# A nanobody against an insect TRAPPC2-like protein

A histidine on one of the target's helices sits in the middle of this site, between a leucine with acidic neighbors and a patch of hydrophobic strand and loop residues. The target is trafficking protein particle complex subunit 2-like protein from Hemiptera, and the binder is a nanobody. Every structure and binding outcome here is computed, not measured.

Target: MAVCIAVIGKENAPKYVACYEPEEELDFHYKVHMSLDIIQEKLQPEKRVEDLYLGLLYSTEEHRLYGYVTNTKIKFVVVFKSTSLPRENEIKAMMKNIHSAYIDVICNPFYIPGEMIKSKKFDKSAKSMLTRSSTKEN

Starting nanobody: EVQLVESGGGLVQAGGSLRLSCVASGIIFETHTMAWYRQPPGNERDWVATIYKTRTAYADSVKGRFTVSRDNAKNTLYLQMNSLEPEDTATYYCWDFTHQIWGQGTLVTVSS

The two are predicted to dock like this:
Amino acid sequence: MAVCIAVIGKENAPKYVACYEPEEELDFHYKVHMSLDIIQEKLQPEKRVEDLYLGLLYSTEEHRLYGYVTNTKIKFVVVFKSTSLPRENEIKAMMKNIHSAYIDVICNPFYIPGEMIKSKKFDKSAKSMLTRSSTKEN
Amino acid sequence: EVQLVESGGGLVQAGGSLRLSCVASGIIFETHTMAWYRQPPGNERDWVATIYKTRTAYADSVKGRFTVSRDNAKNTLYLQMNSLEPEDTATYYCWDFTHQIWGQGTLVTVSS
Repeated sequence: MAVCIAVIGKENAPKYVACYEPEEELDFHYKVHMSLDIIQEKLQPEKRVEDLYLGLLYSTEEHRLYGYVTNTKIKFVVVFKSTSLPRENEIKAMMKNIHSAYIDVICNPFYIPGEMIKSKKFDKSAKSMLTRSSTKEN
Repeated sequence: EVQLVESGGGLVQAGGSLRLSCVASGIIFETHTMAWYRQPPGNERDWVATIYKTRTAYADSVKGRFTVSRDNAKNTLYLQMNSLEPEDTATYYCWDFTHQIWGQGTLVTVSS
């Protein structure tokens, strides 16, 4: 399960960011923006790679950040705890589910390009993939 | 409805300073994560700074020159910008993480 999910527009403005823990929002926000530079570097090599899934972008002792980019340059960044990192096939499946949910958003003719994602269906789907990142207190 | 309104932009000479304000119409709770972004003309929107309670984070390009702060009594977010460079020319936007909304922006032009 992810501790943070971010959808970043082609102009690098956030379109959606979700995590449960208010105390960690700043840290995740910072790490997501650090990872955008890494995404840009991965997209710069001589030729474009056709694989939308970028894999591991950035890692700290506590977290691993994984990336995915659509053909329209919409970026997904997903943060995991290092201690509960899913298998890579599960991470790929999660990215494809986010992409599918995102497609449902943009196929709505009332969605205004460039606006934040306000879809309750998208929000529910993204939040179903989240878990709390904080250590439980017992 | 919650709205964010930026102000304080204008024309300033290189090396100068400006202070931007972002006033919430409605309520900004002191526990909101707030951020500044900027969009240079014809370019992508760049993250500038984020604040949560007393904790802050900055993009490398502004670290040491810009300071984000908040006044919860006034429902106002500030960006103090010092040692401005022509590369800082952009429309500056505030963003509320909790409501996931943007302000309309305020233009800052730094002339050489």

Numbering runs sequentially along each chain, not by an antibody scheme. The histidine is target H29, initially surrounded by binder Y37, T50 and W95. All mutations are in the binder.

## 1. T50L and I51M

In CDR2, T50 lies against target L26 and hydrogen-bonds to H29, while I51 only grazes L26. Predicted binding deteriorates sharply from the starting design, with no reliable pose. Leucine adds bulk and removes the hydroxyl, a plausible cause, though I51M may contribute.

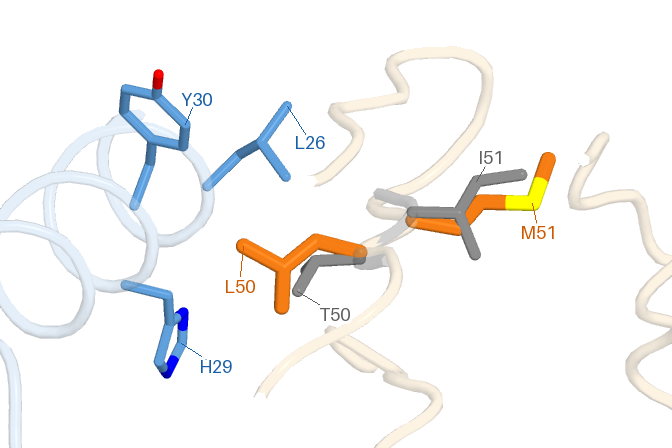
T50L and I51M near target L26, H29 and Y30, with old side chains gray, new ones orange and target residues blue. In every panel, a dashed line is a polar contact in that particular model; a bond that most other predictions lack is treated as absent in the text.

## 2. T33Y and A57W

T33 in CDR1 hydrogen-bonds to target E25, and A57 in CDR2 touches L26. In simulations, this mutant binds far less favorably than the starting design. It finds no convincing pose, perhaps because one or both rings crowd the helix.

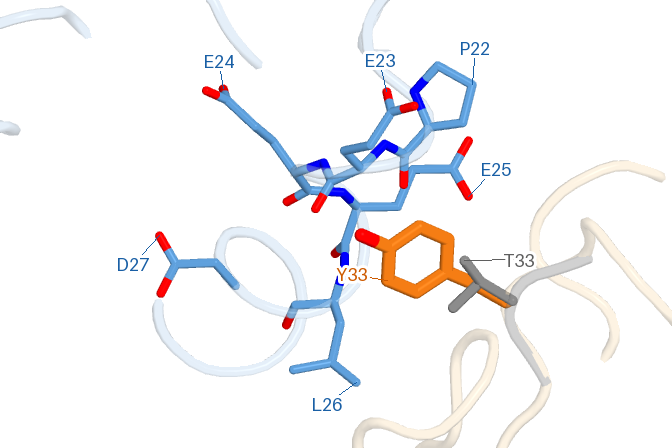
T33Y, overlaid on the earlier pose, near target E25 and L26.

## 3. Y52R and A57L

CDR2's Y52 rests on target P22, E23 and L26, and A57 on L26 alone. The pair improves predicted affinity, and this becomes the best design so far. R52 keeps those neighbors, adding a salt bridge to E25 and a hydrogen bond to P22's backbone. L57 reaches target Y30, and binder R55 pairs with D27. Positive charge and extra hydrophobic surface both plausibly suit this acidic, leucine-bearing helix.

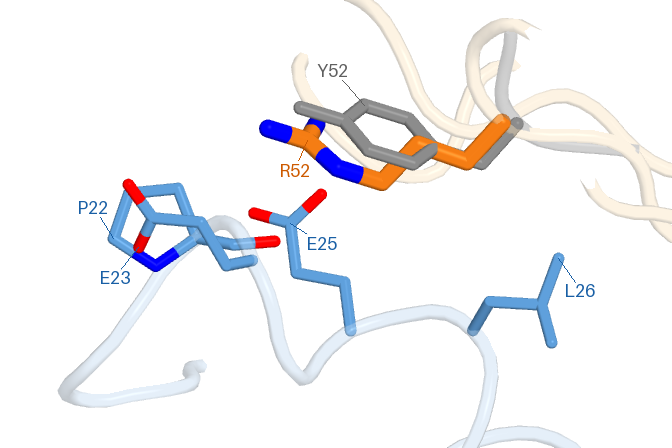
Y52R beside target P22, E23, E25 and L26.

## 4. Q100M

In CDR3, Q100 lies along target Y16 and V17, hydrogen-bonding to V17's backbone. With methionine, the modelled complex is tighter, so the mutation is carried forward. M100 keeps both neighbors, and its backbone hydrogen-bonds to target K118. A nonpolar side chain probably suits this strand better. Elsewhere, binder F97 gains contact with target F28, while hydrogen bonds to target H33 and N12 disappear.

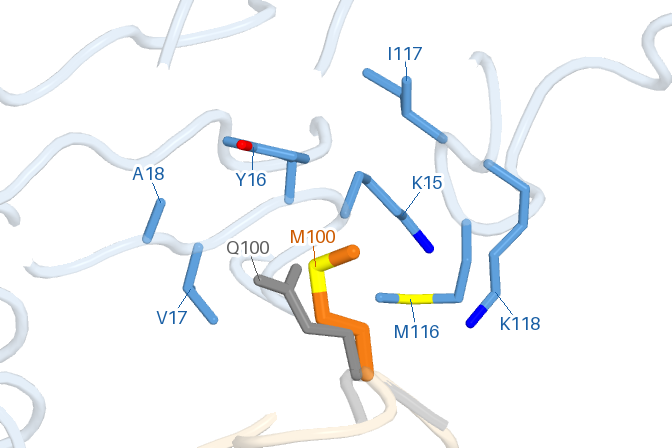
Q100M near target Y16, V17 and K118.

## 5. K53R and F97W

K53 in CDR2 has no stable partner, whereas F97 in CDR3 touches target V17, C19, E25, F28 and H29. With both mutations in place, the binder is predicted to fall far below the best design so far. R53 brushes target E23, and W97 hydrogen-bonds to E25 but loses F28. The indole may be too large to seat well.

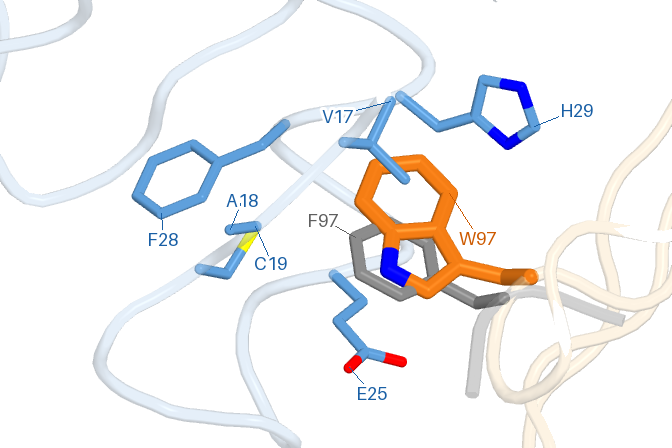
F97W among target V17, C19, E25, F28 and H29.

## 6. R55G and L57Y

Both CDR2 residues lie against target L26, and L57 also touches D27. Predicted binding drops steeply, leaving no credible pose. Glycine removes a side chain from L26 and tyrosine may fit poorly, but their effects cannot be separated.

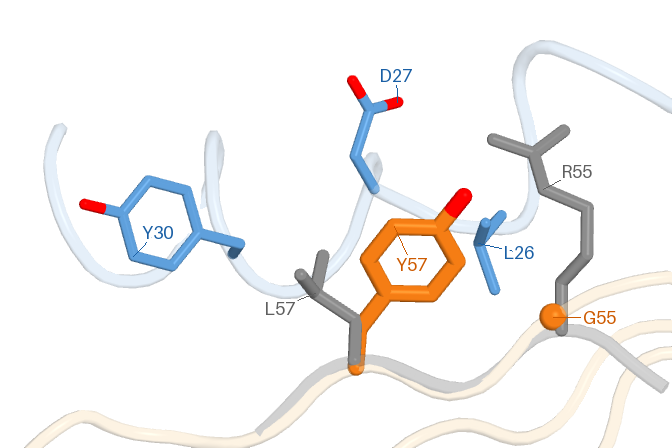
R55G and L57Y, overlaid on the earlier pose, near target L26, D27 and Y30.

## 7. T50E

T50 now contacts only target L26. In simulations, the mutant binds far less favorably than the best design so far and has no dependable pose. This mutation alone is enough, probably because it forces a longer, charged side chain against a leucine, near acidic target E25.

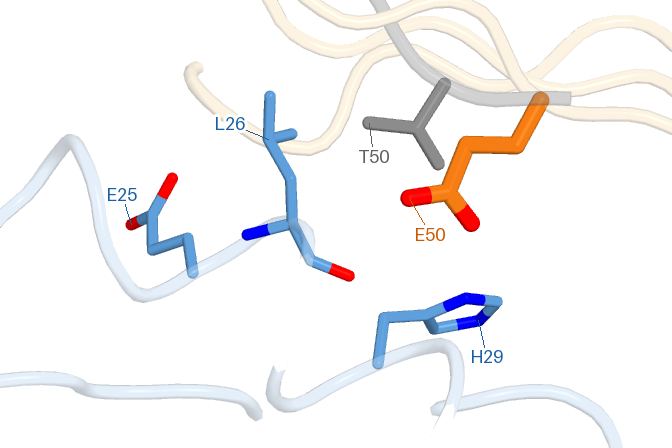
T50E near target E25, L26 and H29.

## 8. T50D and T56I

T50 sits on target L26, which neighboring T56 scarcely reaches. Predicted affinity is severely compromised, again without a trustworthy pose. T56I may contribute, but the results with leucine, glutamate and aspartate together suggest that position 50 needs something small and uncharged.

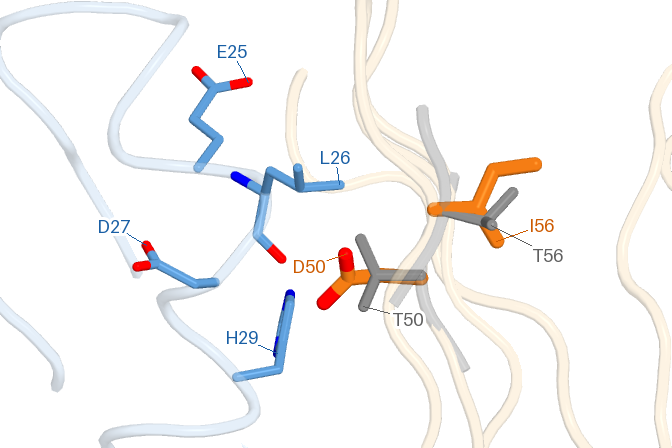
T50D and T56I, overlaid on the earlier pose, near target E25, L26 and H29.

## 9. K53R

K53 makes no lasting target contact. With arginine, the modelled complex is about as tight as before, and lysine stays. R53 finds no partner either, which points to F97W as the likely cause of mutant 5's decline.

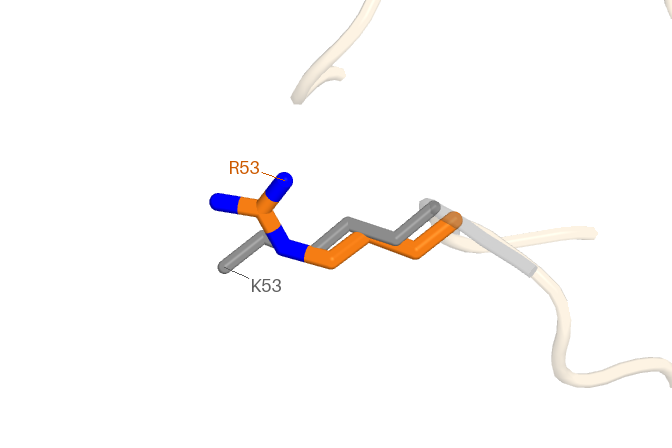
K53R, with no target residue close enough to draw.

## 10. I101L

I101 in CDR3 just brushes target K118. With leucine in place, the binder is predicted to roughly match the best design so far, which keeps isoleucine. L101 has no steady contact, so that light touch seems dispensable.

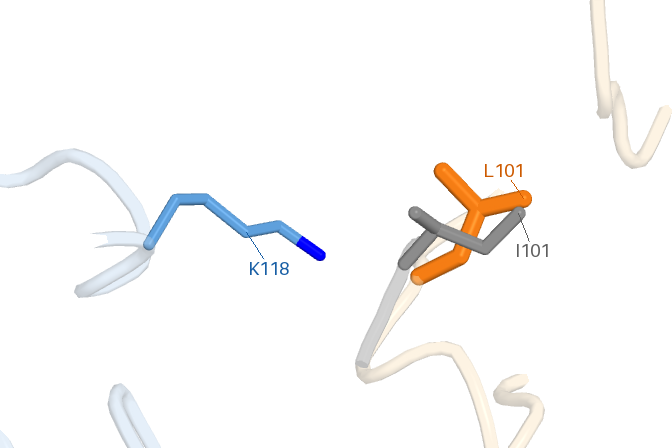
I101L near target K118.

## 11. R55V and I101R

R55 leans on target L26, and I101 is at the fringe of K118. Predicted binding deteriorates greatly. V55 still touches L26, but R101 brings a positive charge close to the target lysine. Repulsion there, or the loss of R55's charge near the acidic helix, could explain it.

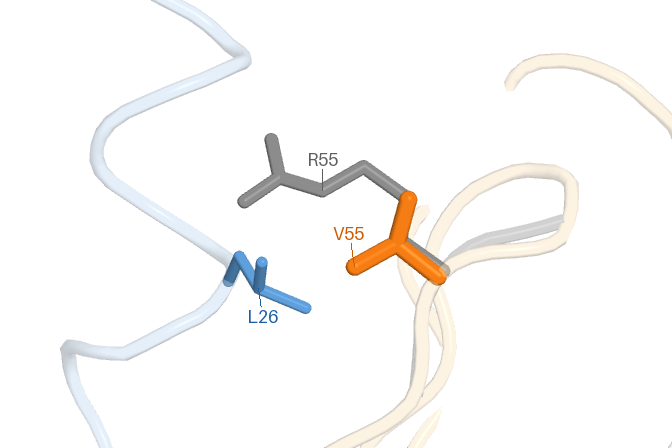
R55V beside target L26.

## 12. E30R and R52H

Binder E30 in CDR1 has no stable contact, while R52 touches target P22 and forms a salt bridge with E25. In simulations, this mutant binds much less favorably than the best design so far. R30 remains unengaged, and H52 only skims P22 and L26. Histidine's shorter reach and weaker charge are the likelier cause, though neither mutation is tested alone.

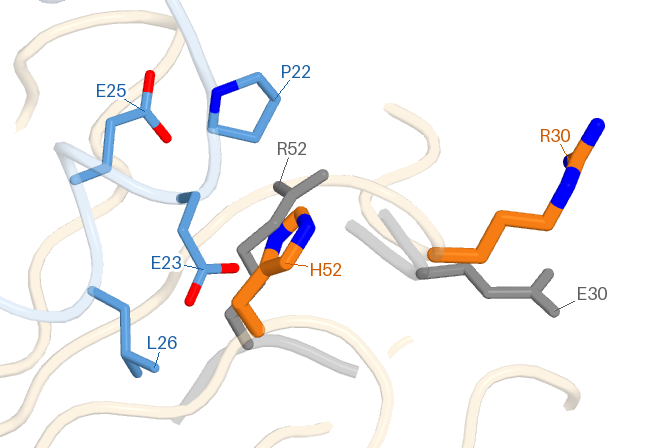
R52H and E30R, with target P22, E23, E25 and L26.

## 13. L57A

L57 covers target L26 and D27. Restoring alanine lowers predicted affinity. A57 reaches only L26, and binder F97 and M100 lose contact with target F28 and V17, respectively. Hydrogen bonds to target H33 and N12 return without compensating. Leucine's added coverage therefore seems useful in its own right.

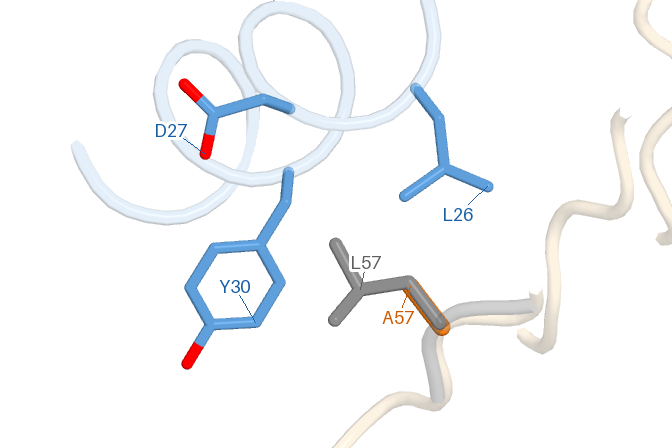
L57A near target L26, D27 and Y30.

## 14. I51Y and F97T

I51 has no steady contact here, while F97 spans target V17, C19, E25, F28 and H29. With both mutations, the modelled complex is tighter, giving a new best design so far. Y51 merely grazes L26. T97 keeps V17 and E25 and hydrogen-bonds to H29, while binder W102 gains a hydrogen bond to target P14's backbone. A smaller, polar residue may let the surfaces settle together, consistent with tryptophan's poor showing, but I51Y could share the credit.

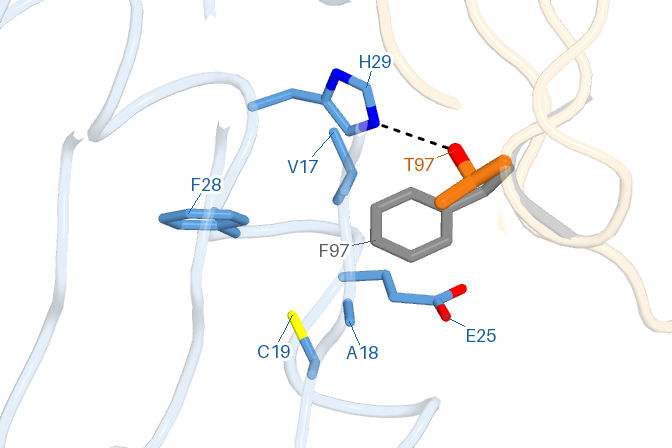
F97T near target V17, E25 and H29.

## 15. W95V and I101Q

W95 in CDR3 bridges target V17, H29 and M116, while I101 hardly reaches K118. With these mutations, the binder is predicted to perform far below the best design so far, and no pose is convincing. Removing the central indole probably leaves a cavity, although I101Q is not tested separately.

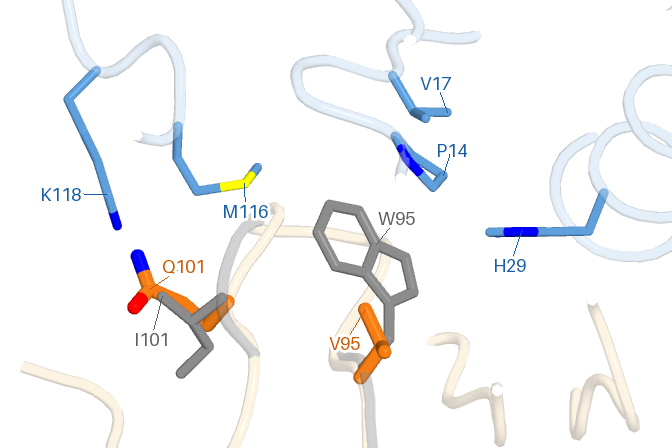
W95V and I101Q, overlaid on the earlier pose, near target V17, H29, M116 and K118.

## 16. L57G and I101F

L57 lies over target L26 and D27, and I101 remains peripheral to K118. Predicted binding falls sharply, with no reliable pose. Glycine removes even more side chain than alanine did, a likely cost, while phenylalanine's share is unknown.

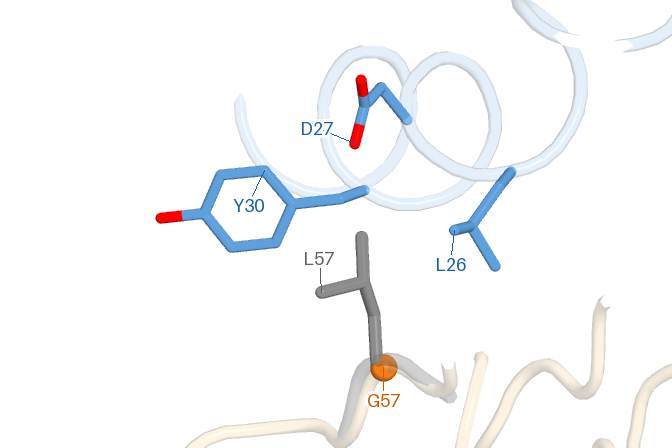
L57G, overlaid on the earlier pose, near target L26, D27 and Y30.

## What this target wants

The best design overall is mutant 14, carrying I51Y, Y52R, A57L, F97T and Q100M. It has a confidently modelled interface and is predicted to bind far better than the start.

Final nanobody: EVQLVESGGGLVQAGGSLRLSCVASGIIFETHTMAWYRQPPGNERDWVATYRKTRTLYADSVKGRFTVSRDNAKNTLYLQMNSLEPEDTATYYCWDTTHMIWGQGTLVTVSS

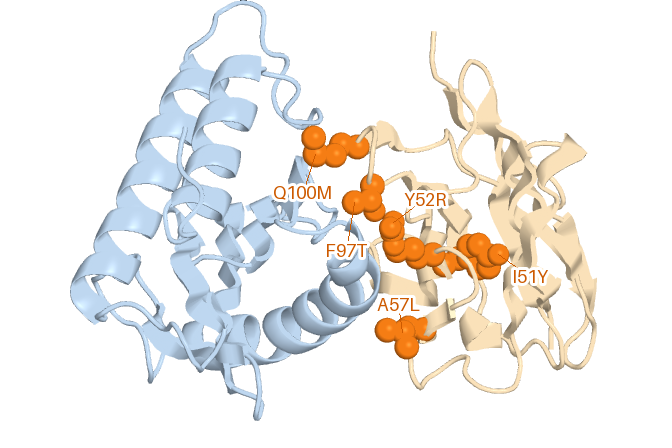
The final complex, with the target pale blue, the binder pale orange and changed side chains as orange spheres.

The predictions favor covering target L26 with a compact threonine at binder position 50, a medium-sized leucine at 57 and long arginines at 52 and 55. Those arginines' salt bridges are absent from the final model, so reach may matter as much as charge.

Around target H29, they favor binder W95's broad ring, with hydrogen bonds from Y37 and from T97, which arrives together with Y51. Nonpolar M100 suits target Y16 and V17. Unchanged binder T33, E44, R45, W47 and W102 complete the interface, while positions 53 and 101 tolerate conservative swaps.

The clearest things to avoid are acid at binder position 50 and shrinking L57. On evidence from paired mutations, the predictions also disfavor large rings at 33 or 57, tryptophan at 97, shorter side chains at 52, 55 or 95, and positive charge beside target K118.